# Designing a minibinder against a SOUL heme-binding protein

The target, a SOUL heme-binding protein from Opitutae (possibly one domain of it): MRVYLFLIALVSSAMATEQAFPPSPVGNPELKTLPAGLLLRASAVGNYFEESNRLFRPLFSYISSHEIAMTTPVEAKIEGAAMSFWVSEGQRAKITASTAAVEVVEIPQRWVASLGDRGSYSANNFVKTRDRLLAWLGPRKDVEAAGVPYAVYWNGPLTPGFLKRFEVHIPVRSASQRQSP

The starting binder, 94 residues long: QKEEIKIIMIIIKKLKLFLAALLIILILIEKEVEKEEEGGGGDGKEIKKILKKILMEIFFILFEMSQKVDKYEDELEEEEDDDDDDDDDDDEEQ

The predicted pose of the binder on its target:
Amino acid sequence: MRVYLFLIALVSSAMATEQAFPPSPVGNPELKTLPAGLLLRASAVGNYFEESNRLFRPLFSYISSHEIAMTTPVEAKIEGAAMSFWVSEGQRAKITASTAAVEVVEIPQRWVASLGDRGSYSANNFVKTRDRLLAWLGPRKDVEAAGVPYAVYWNGPLTPGFLKRFEVHIPVRSASQRQSP
Amino acid sequence: QKEEIKIIMIIIKKLKLFLAALLIILILIEKEVEKEEEGGGGDGKEIKKILKKILMEIFFILFEMSQKVDKYEDELEEEEDDDDDDDDDDDEEQ
Repeated sequence: MRVYLFLIALVSSAMATEQAFPPSPVGNPELKTLPAGLLLRASAVGNYFEESNRLFRPLFSYISSHEIAMTTPVEAKIEGAAMSFWVSEGQRAKITASTAAVEVVEIPQRWVASLGDRGSYSANNFVKTRDRLLAWLGPRKDVEAAGVPYAVYWNGPLTPGFLKRFEVHIPVRSASQRQSP
Repeated sequence: QKEEIKIIMIIIKKLKLFLAALLIILILIEKEVEKEEEGGGGDGKEIKKILKKILMEIFFILFEMSQKVDKYEDELEEEEDDDDDDDDDDDEEQ
């Protein structure tokens, strides 16, 4: 463990990664606005935690072949599985077209409820943090859920699980414009 | 089953450590090859292509190992947090 932690610290220091937006604090739910931008997305039928390897490979191949720097965070849609990488503004010129495996997606500014947490990137941890965020969001009278919860992963495969940071996001909208009666 | 998962996790974590060290070495070699490519060496271009493919394959393996470790850690936590006292039915006599 000690040697592994030392190697992780060295790699992290030498390989600083651009963040698309600041991470949410651990344990304190918040509302935040995500910037508009460009995503690379791979999708599969099924559950993200079963399909993640099939999603990661085409995305990583795409950025490697186009010499696009890796960024954080990685967004994960759980049901109807998808993984999305952010493309920094300075690297948009390196994007050409969607492929069969990797979709190029322009996204608008997004408004989300967010809860940061630590731990392994697992289905159980997603559900636990999602449920805490839903409990925080539910009694609010100013905003309401407007989409499916998804995961946001800040760390790469070299980070041990107890050091990993993630978030759960729930898209929101103003509660004064409810969709249902 | 619990002991088998713990052994598998130890093995995977050791393999990840080995691959992480190899990854660092290969990244340094790639940077050095990139410098020599600026010097106009045609062989540098082929070496860079091979190194990039190897680096990519190592990242695929590391990602897969990371996901497996995360899943196994989740399974171990559930077994440790599974409280058999809750299976006593808390049948308090009414």

The site includes a helical face of the target bearing Asn53, Phe56, Arg57 and Phe60, nearby Met83, an edge running from Ser120 to Lys128, and a loop containing Pro157 and Leu158. The binder meets it mainly through its second helix.

All structures and binding outcomes here are computed, not measured. Substitutions are always in the binder, and each variant is made from and compared with the reference, the best design so far.

## The target's helical face and its neighbours

Would the Met56Thr + Phe59Tyr + Asp70Asn variant bind better or worse than the starting design?

Result: Better, by prediction, so it becomes the reference. Binder Thr56 and Tyr59 still rest against target Phe60, though Thr56 no longer reaches target Ser61. Neutral Asn70 keeps the hydrogen bond to the target's Tyr121 backbone but gives up a salt bridge to target Lys164. Binder Glu77 gains a hydrogen bond to target Asn124, while some contacts with the Pro157 loop disappear. This mixed exchange does not clearly explain the gain.

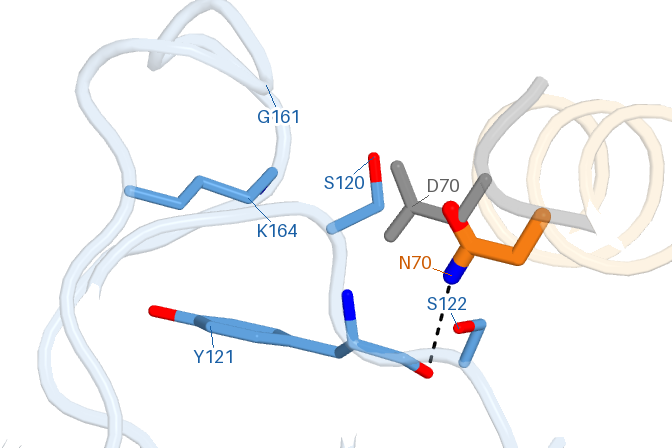
Asp70Asn beside target Tyr121, Ser122 and Lys164, with the old side chain gray, the new one orange and target residues blue. Throughout, dashed lines are the polar contacts of just the one model drawn; the text follows the consensus of the predictions, so the two can differ.

How would binding shift with Glu64Lys + Gln67Arg + Asp74Leu?

Result: It would likely weaken greatly, and the model cannot place the binder reliably. Binder Glu64 pairs with target Arg57 in the reference, so lysine may be repelled there. Arginine is much longer than binder Gln67, which bonds to target Ser52, and leucine cannot make Asp74's hydrogen bonds to the target's Ser122–Asn124 stretch.

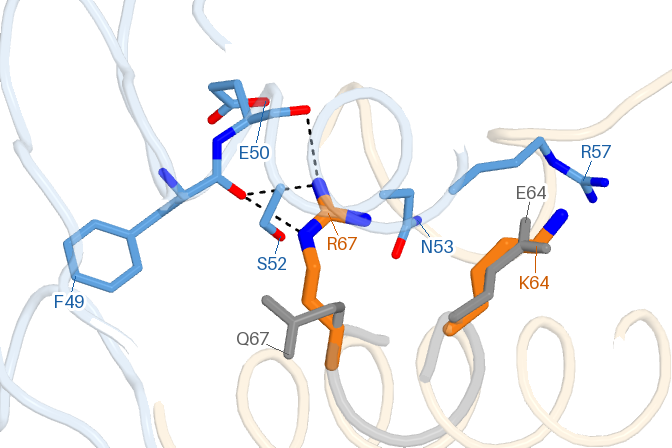
Gln67Arg and Glu64Lys near target Ser52, Asn53 and Arg57.

Does Leu23Ser + Phe63Tyr + Glu73Asp reduce the binder's hold?

Result: Yes, the predicted hold drops sharply, with no dependable pose. In the reference, binder Leu23 touches target Leu158, Phe63 nestles among target Ser52, Asn53, Phe56 and Met83, and Glu73 bonds to target Ser120. Making two nonpolar contacts more polar while shortening the acid may disturb all three.

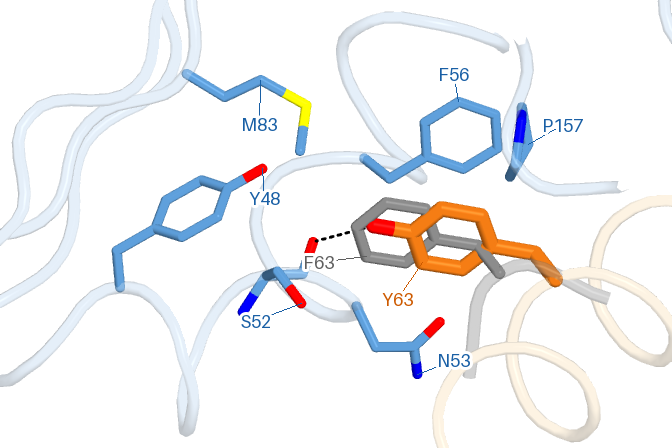
Phe63Tyr near target Ser52, Phe56 and Met83.

Would Lys52Ile + Phe60Met + Glu64Met bind better or worse?

Result: Far worse, the model predicts, and its placement is uncertain. The variant removes the salt bridges from binder Lys52 to target Glu67 and from binder Glu64 to target Arg57. It also puts a flexible chain where a ring lay against target Phe56, Arg57 and Phe60. The effects cannot be separated.

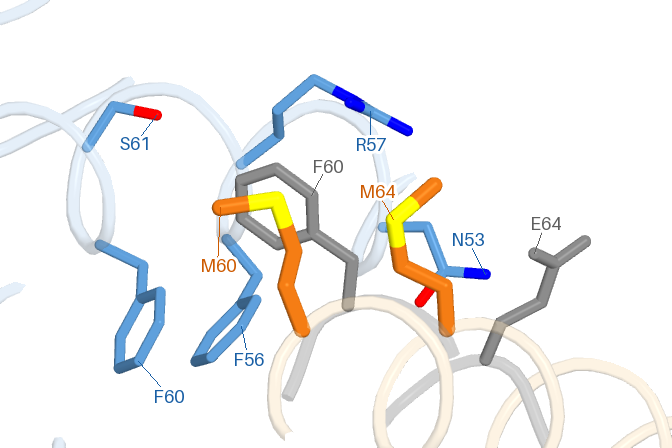
Phe60Met and Glu64Met opposite target Asn53, Phe56, Arg57 and Phe60.

## The Ser120–Lys128 edge and the aromatic patch

How would binding shift with Leu28Met + Gln67Asn + Asp74Gln?

Result: It would likely weaken. Binder position 28 makes no lasting contact either way, and Asn67 adds a hydrogen bond to target Asn53. Gln74 keeps its bonds to the target backbone but loses those to the Ser122 and Asn124 side chains, and binder Glu77 loses its salt bridge to target Lys128. The longer, neutral residue may fit this edge less well.

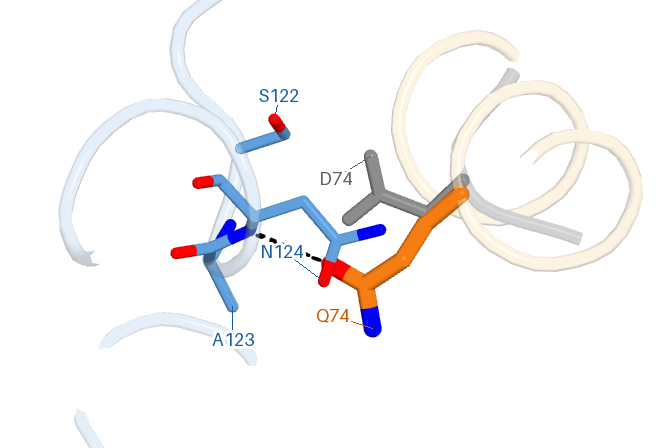
Asp74Gln beside target Ser122, Ala123 and Asn124.

Does Phe63Trp + Asp74Ser + Glu77Asp loosen the hold?

Result: Yes, the predicted hold is much reduced. Binder Trp63 still meets target Phe56 and Met83 and bonds to Asn53, but Ser74 only grazes the residues that aspartate engaged. The shorter Asp77 retains target Asn124 but loses Lys128. Added packing by binder Tyr59 and Leu62 apparently cannot compensate.

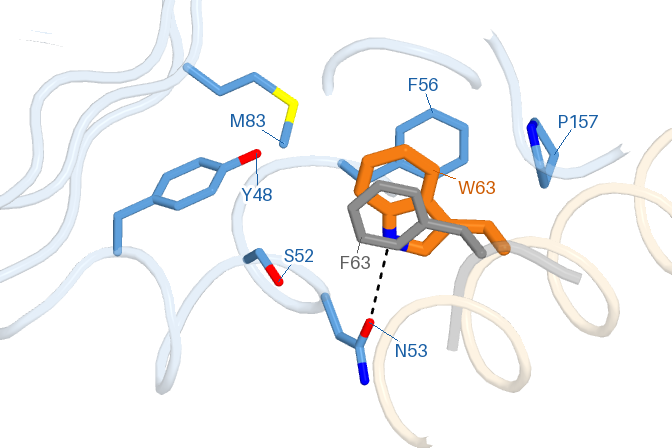
Phe63Trp near target Asn53, Phe56 and Met83.

Would Phe60Gly + Asn70Leu + Lys71Arg bind better or worse?

Result: Far worse by prediction, with no trustworthy pose. Glycine offers no side chain to the target's Phe56–Phe60 patch and tends to destabilize helices. Leu70 cannot make asparagine's bond to target Tyr121, although Arg71 preserves the charge that paired with target Glu50.

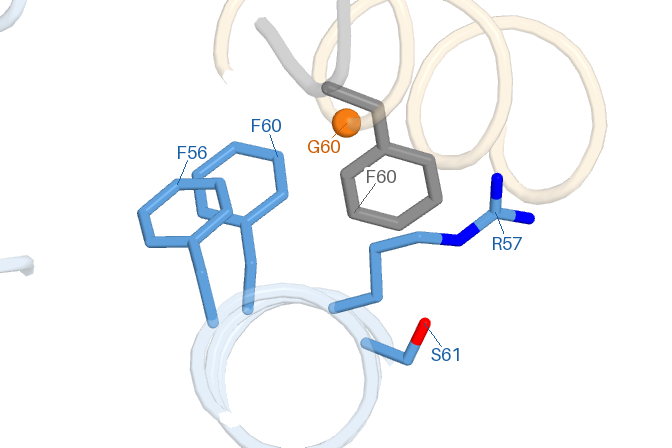
Phe60Gly opposite target Phe56, Arg57 and Phe60.

How would binding shift with Leu62Glu + Glu73Arg + Asp74Gln?

Result: It would likely weaken a great deal. Binder Glu62 scarcely reaches target Pro157, a nonpolar ring better matched to leucine. Arg73 loses the bond to target Ser120, and Gln74 lies against target Asn124 without any of aspartate's hydrogen bonds.

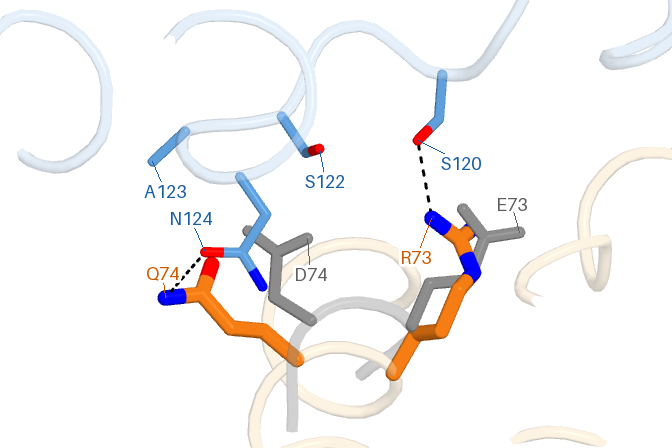
Asp74Gln and Glu73Arg near target Ser120, Ser122 and Asn124.

Does Lys31Ala + Lys52Leu + Asp74Thr reduce the hold?

Result: Yes, the modelled hold falls steeply and no reliable pose emerges. Binder Lys31 has no regular partner, but Lys52 engages target Ser64 and Glu67 in the reference. Losing its charge together with the carboxylate of Asp74 may loosen both ends of the contact surface.

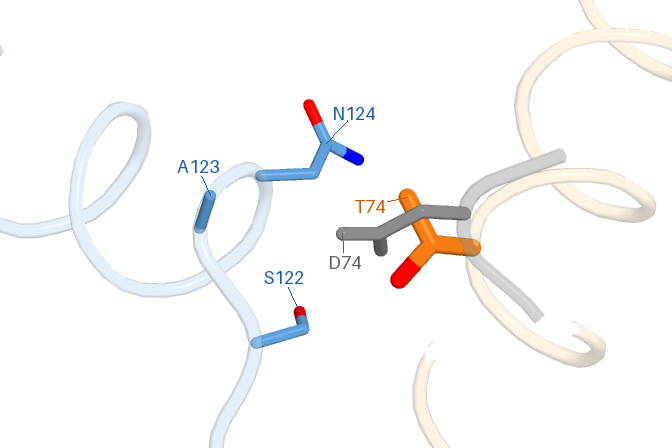
Asp74Thr beside target Ser122, Ala123 and Asn124.

Would Glu64Asp + Asp74Asn + Glu77Gly bind better or worse?

Result: Worse, by prediction, and the binder shifts position. Asp64 loses the salt bridge to target Arg57, and Gly77 loses target Asn124 and Lys128. Asn74 bonds only to target Asn124 despite matching aspartate's size, which suggests that the carboxylate matters.

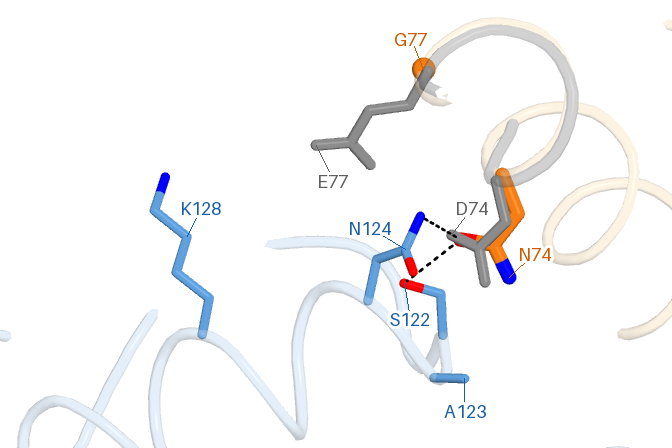
Asp74Asn and Glu77Gly near target Ser122, Asn124 and Lys128.

## Around target Phe56 and the Pro157 loop

How would binding shift with Leu62Phe + Phe63Tyr + Glu78Tyr?

Result: It would likely weaken. Binder Phe62 extends its packing from target Pro157 to Leu158, and position 78 has little contact before or after. Tyr63, however, loses target Met83, perhaps because a hydroxyl suits that nonpolar neighbour poorly.

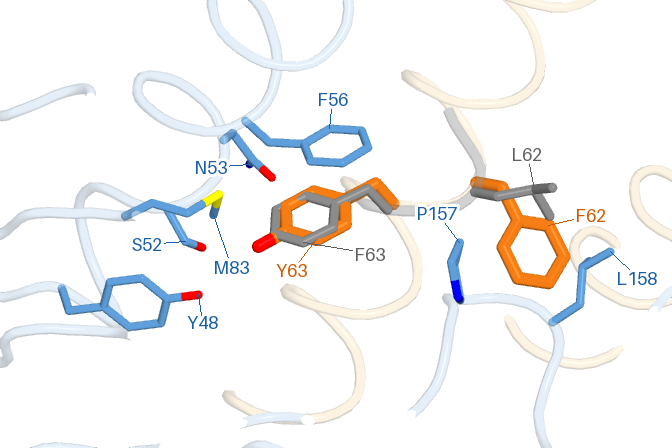
Phe63Tyr and Leu62Phe near target Phe56, Met83, Pro157 and Leu158.

Does Leu23Pro + Lys31Ser + Tyr59Gly loosen the hold?

Result: Yes, the predicted hold is far weaker and the placement unreliable. Binder Leu23 and Tyr59 lie against target Leu158 and Phe60 in the reference, while Lys31 has no stable partner. Besides removing those side chains, proline and glycine may each unsettle a binder helix.

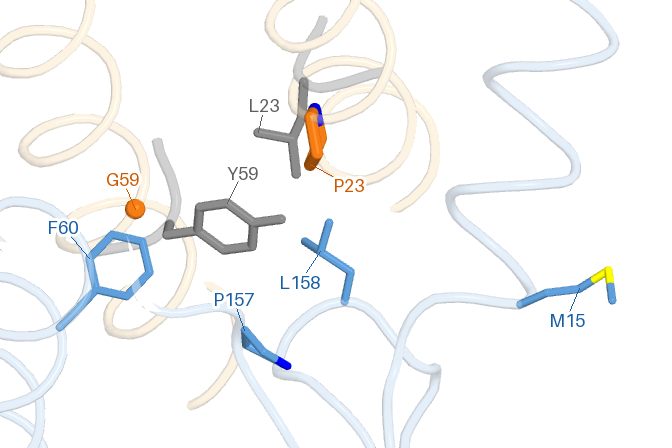
Tyr59Gly and Leu23Pro near target Phe60, Pro157 and Leu158.

Would Phe60Ile + Glu64Gln + Gln67Thr bind better or worse?

Result: Better, the model predicts, and this becomes the new reference. Binder Ile60 covers target Phe56, Arg57 and Phe60 as the ring did. Gln64 stays against target Asn53 without the Arg57 salt bridge, and Thr67 switches from target Ser52 to packing and bonding with Asn53. Binder Tyr59 now reaches target Phe56, Thr56 touches target Ser64, and Lys16 regains a bond to the target's Pro157 backbone. Smaller side chains may let the helix settle closer, though no single substitution can be credited.

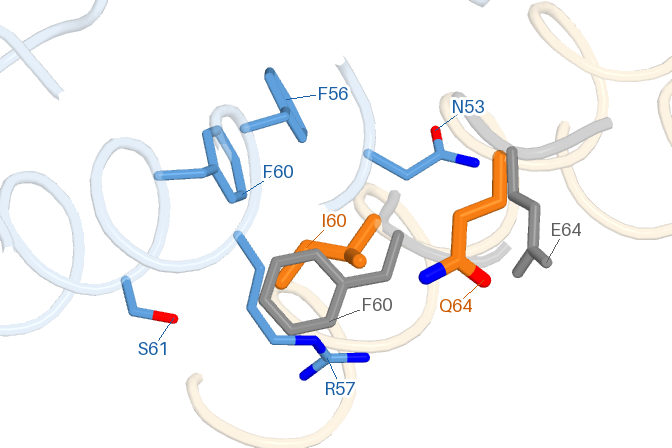
Phe60Ile and Glu64Gln opposite target Asn53, Phe56, Arg57 and Phe60.

## The flanks and centre of the binder's second helix

How would binding shift with Lys52Arg + Asn70Gly + Glu78Ile?

Result: It would probably change little, so the reference stays. Binder Arg52 trades target Ser64 for a salt bridge to Glu67, and Ile78 makes no lasting contact. Gly70 loses the bond to target Tyr121 and Asp74 loses one to target Asn124, while Lys71 gains one to the target's Phe49 backbone. Gains and losses may cancel.

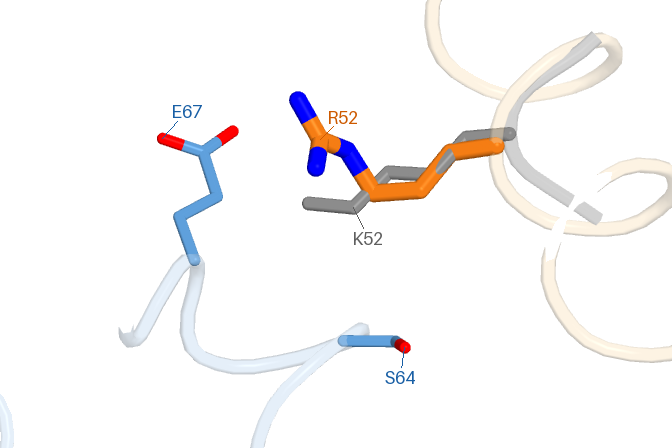
Lys52Arg beside target Ser64 and Glu67.

Does Ala20Phe + Lys52Arg + Asp74Ala reduce the hold?

Result: Yes, the predicted hold is reduced. Binder Phe20 gains packing against target Leu7, Ile8, Val11 and Leu158, and Arg52 rests against target Glu67. But Ala74 makes no hydrogen bonds, and binder Asn70 and Glu77 lose theirs too. The added nonpolar contact seems unable to replace this network.

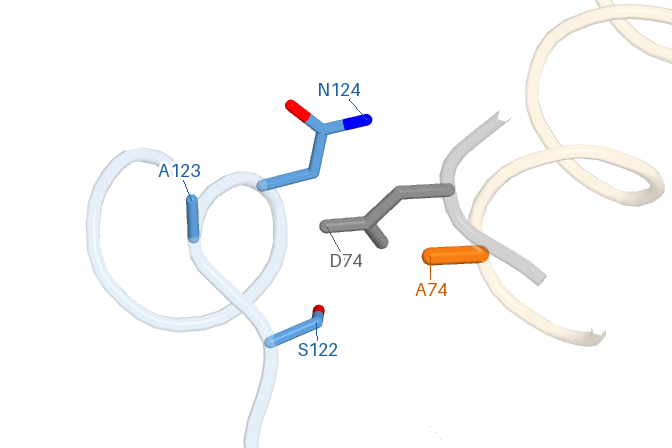
Asp74Ala beside target Ser122, Ala123 and Asn124.

Would Ile60Leu + Asp74Asn + Glu77Ser bind better or worse?

Result: Worse, by prediction. Binder Leu60 meets the same target residues as isoleucine, so the cost probably lies at the polar edge. Asn74 keeps only its bond to the target's Asn124 backbone, and Ser77 loses both the Asn124 bond and the salt bridge to target Lys128.

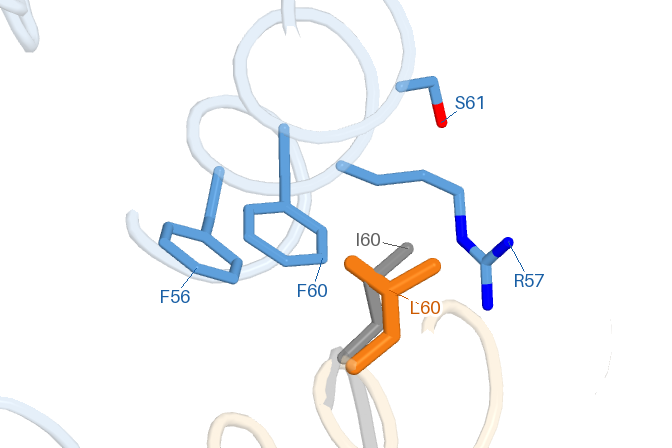
Ile60Leu opposite target Phe56, Arg57 and Phe60.

How would binding shift with Phe63Glu + Lys71Tyr + Glu73Phe?

Result: It would likely weaken drastically, leaving no credible pose. Glu63 would put a charge against target Phe56 and Met83, which is probably costly. The two new rings also remove the charged groups that engaged target Glu50 and Ser120.

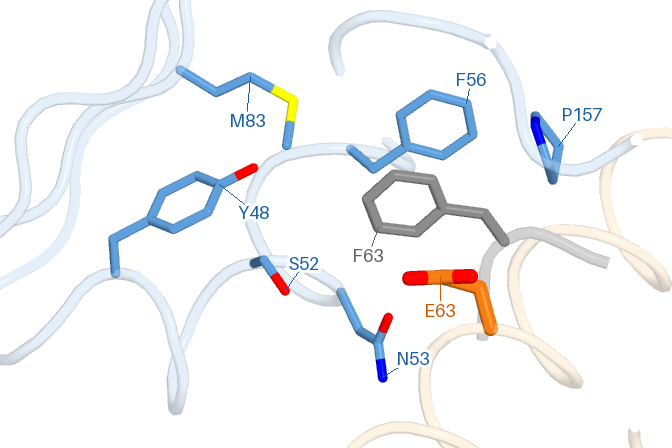
Phe63Glu, overlaid on the reference pose, near target Ser52, Phe56 and Met83.

Does Glu57Tyr + Tyr59Leu + Phe63Leu loosen the hold?

Result: Yes, the predicted hold is far weaker, and the binder moves. Binder Tyr57 loses glutamate's salt bridge to target Arg57. Leu59 keeps tyrosine's partners, but Leu63 leaves target Ser52 and Met83 and touches Phe56 and Pro157. Leucine may be too small to fill the ring's place.

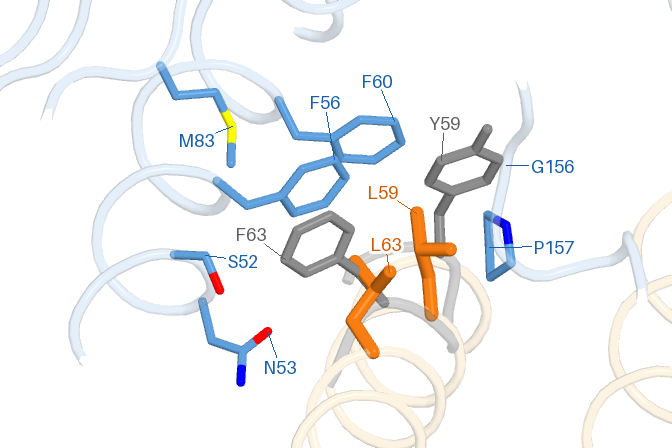
Tyr59Leu and Phe63Leu near target Phe56, Phe60, Met83 and Pro157.

## What this target wants

The best design carries Met56Thr + Phe59Tyr + Phe60Ile + Glu64Gln + Gln67Thr + Asp70Asn. It has a confidently modelled interface and is predicted to bind better than the starting design.

Its sequence: QKEEIKIIMIIIKKLKLFLAALLIILILIEKEVEKEEEGGGGDGKEIKKILKKILTEIYIILFQMSTKVNKYEDELEEEEDDDDDDDDDDDEEQ

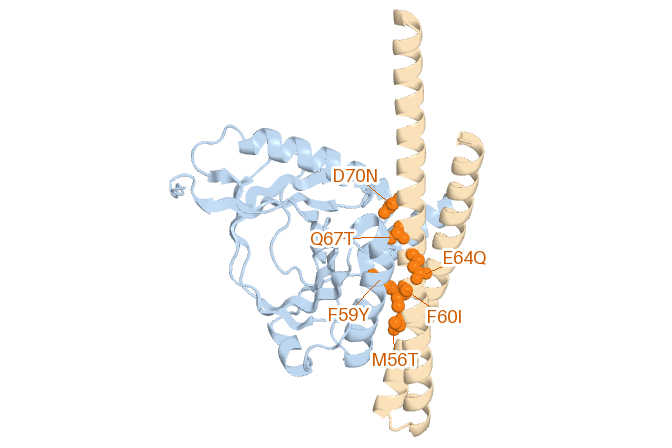
The final complex, with the target pale blue, the binder pale orange and side chains that differ from the start as orange spheres.

The predictions favor a largely nonpolar centre on the binder: Phe63 against target Phe56 and Met83, Tyr59 and Ile60 over target Phe56 and Phe60, and Leu62 at target Pro157. Beside it, neutral Gln64 and compact Thr67 suit target Asn53.

At the polar edge they favor binder Asp74, whose short carboxylate side chain bonds to target Ser122–Asn124, with Glu73 reaching target Ser120 and Glu77 reaching target Asn124 and Lys128. Binder Glu57 and Lys71 complement target Arg57 and Glu50. Positions 52 and 70 look more tolerant, accepting arginine and glycine together.

Every variant replacing binder Phe63 or Asp74 fares worse, although always alongside other substitutions. The predictions therefore argue for keeping both, and against charges in the nonpolar centre, glycine or proline at helical packing positions, and trading the edge's hydrogen bonds for bulk elsewhere.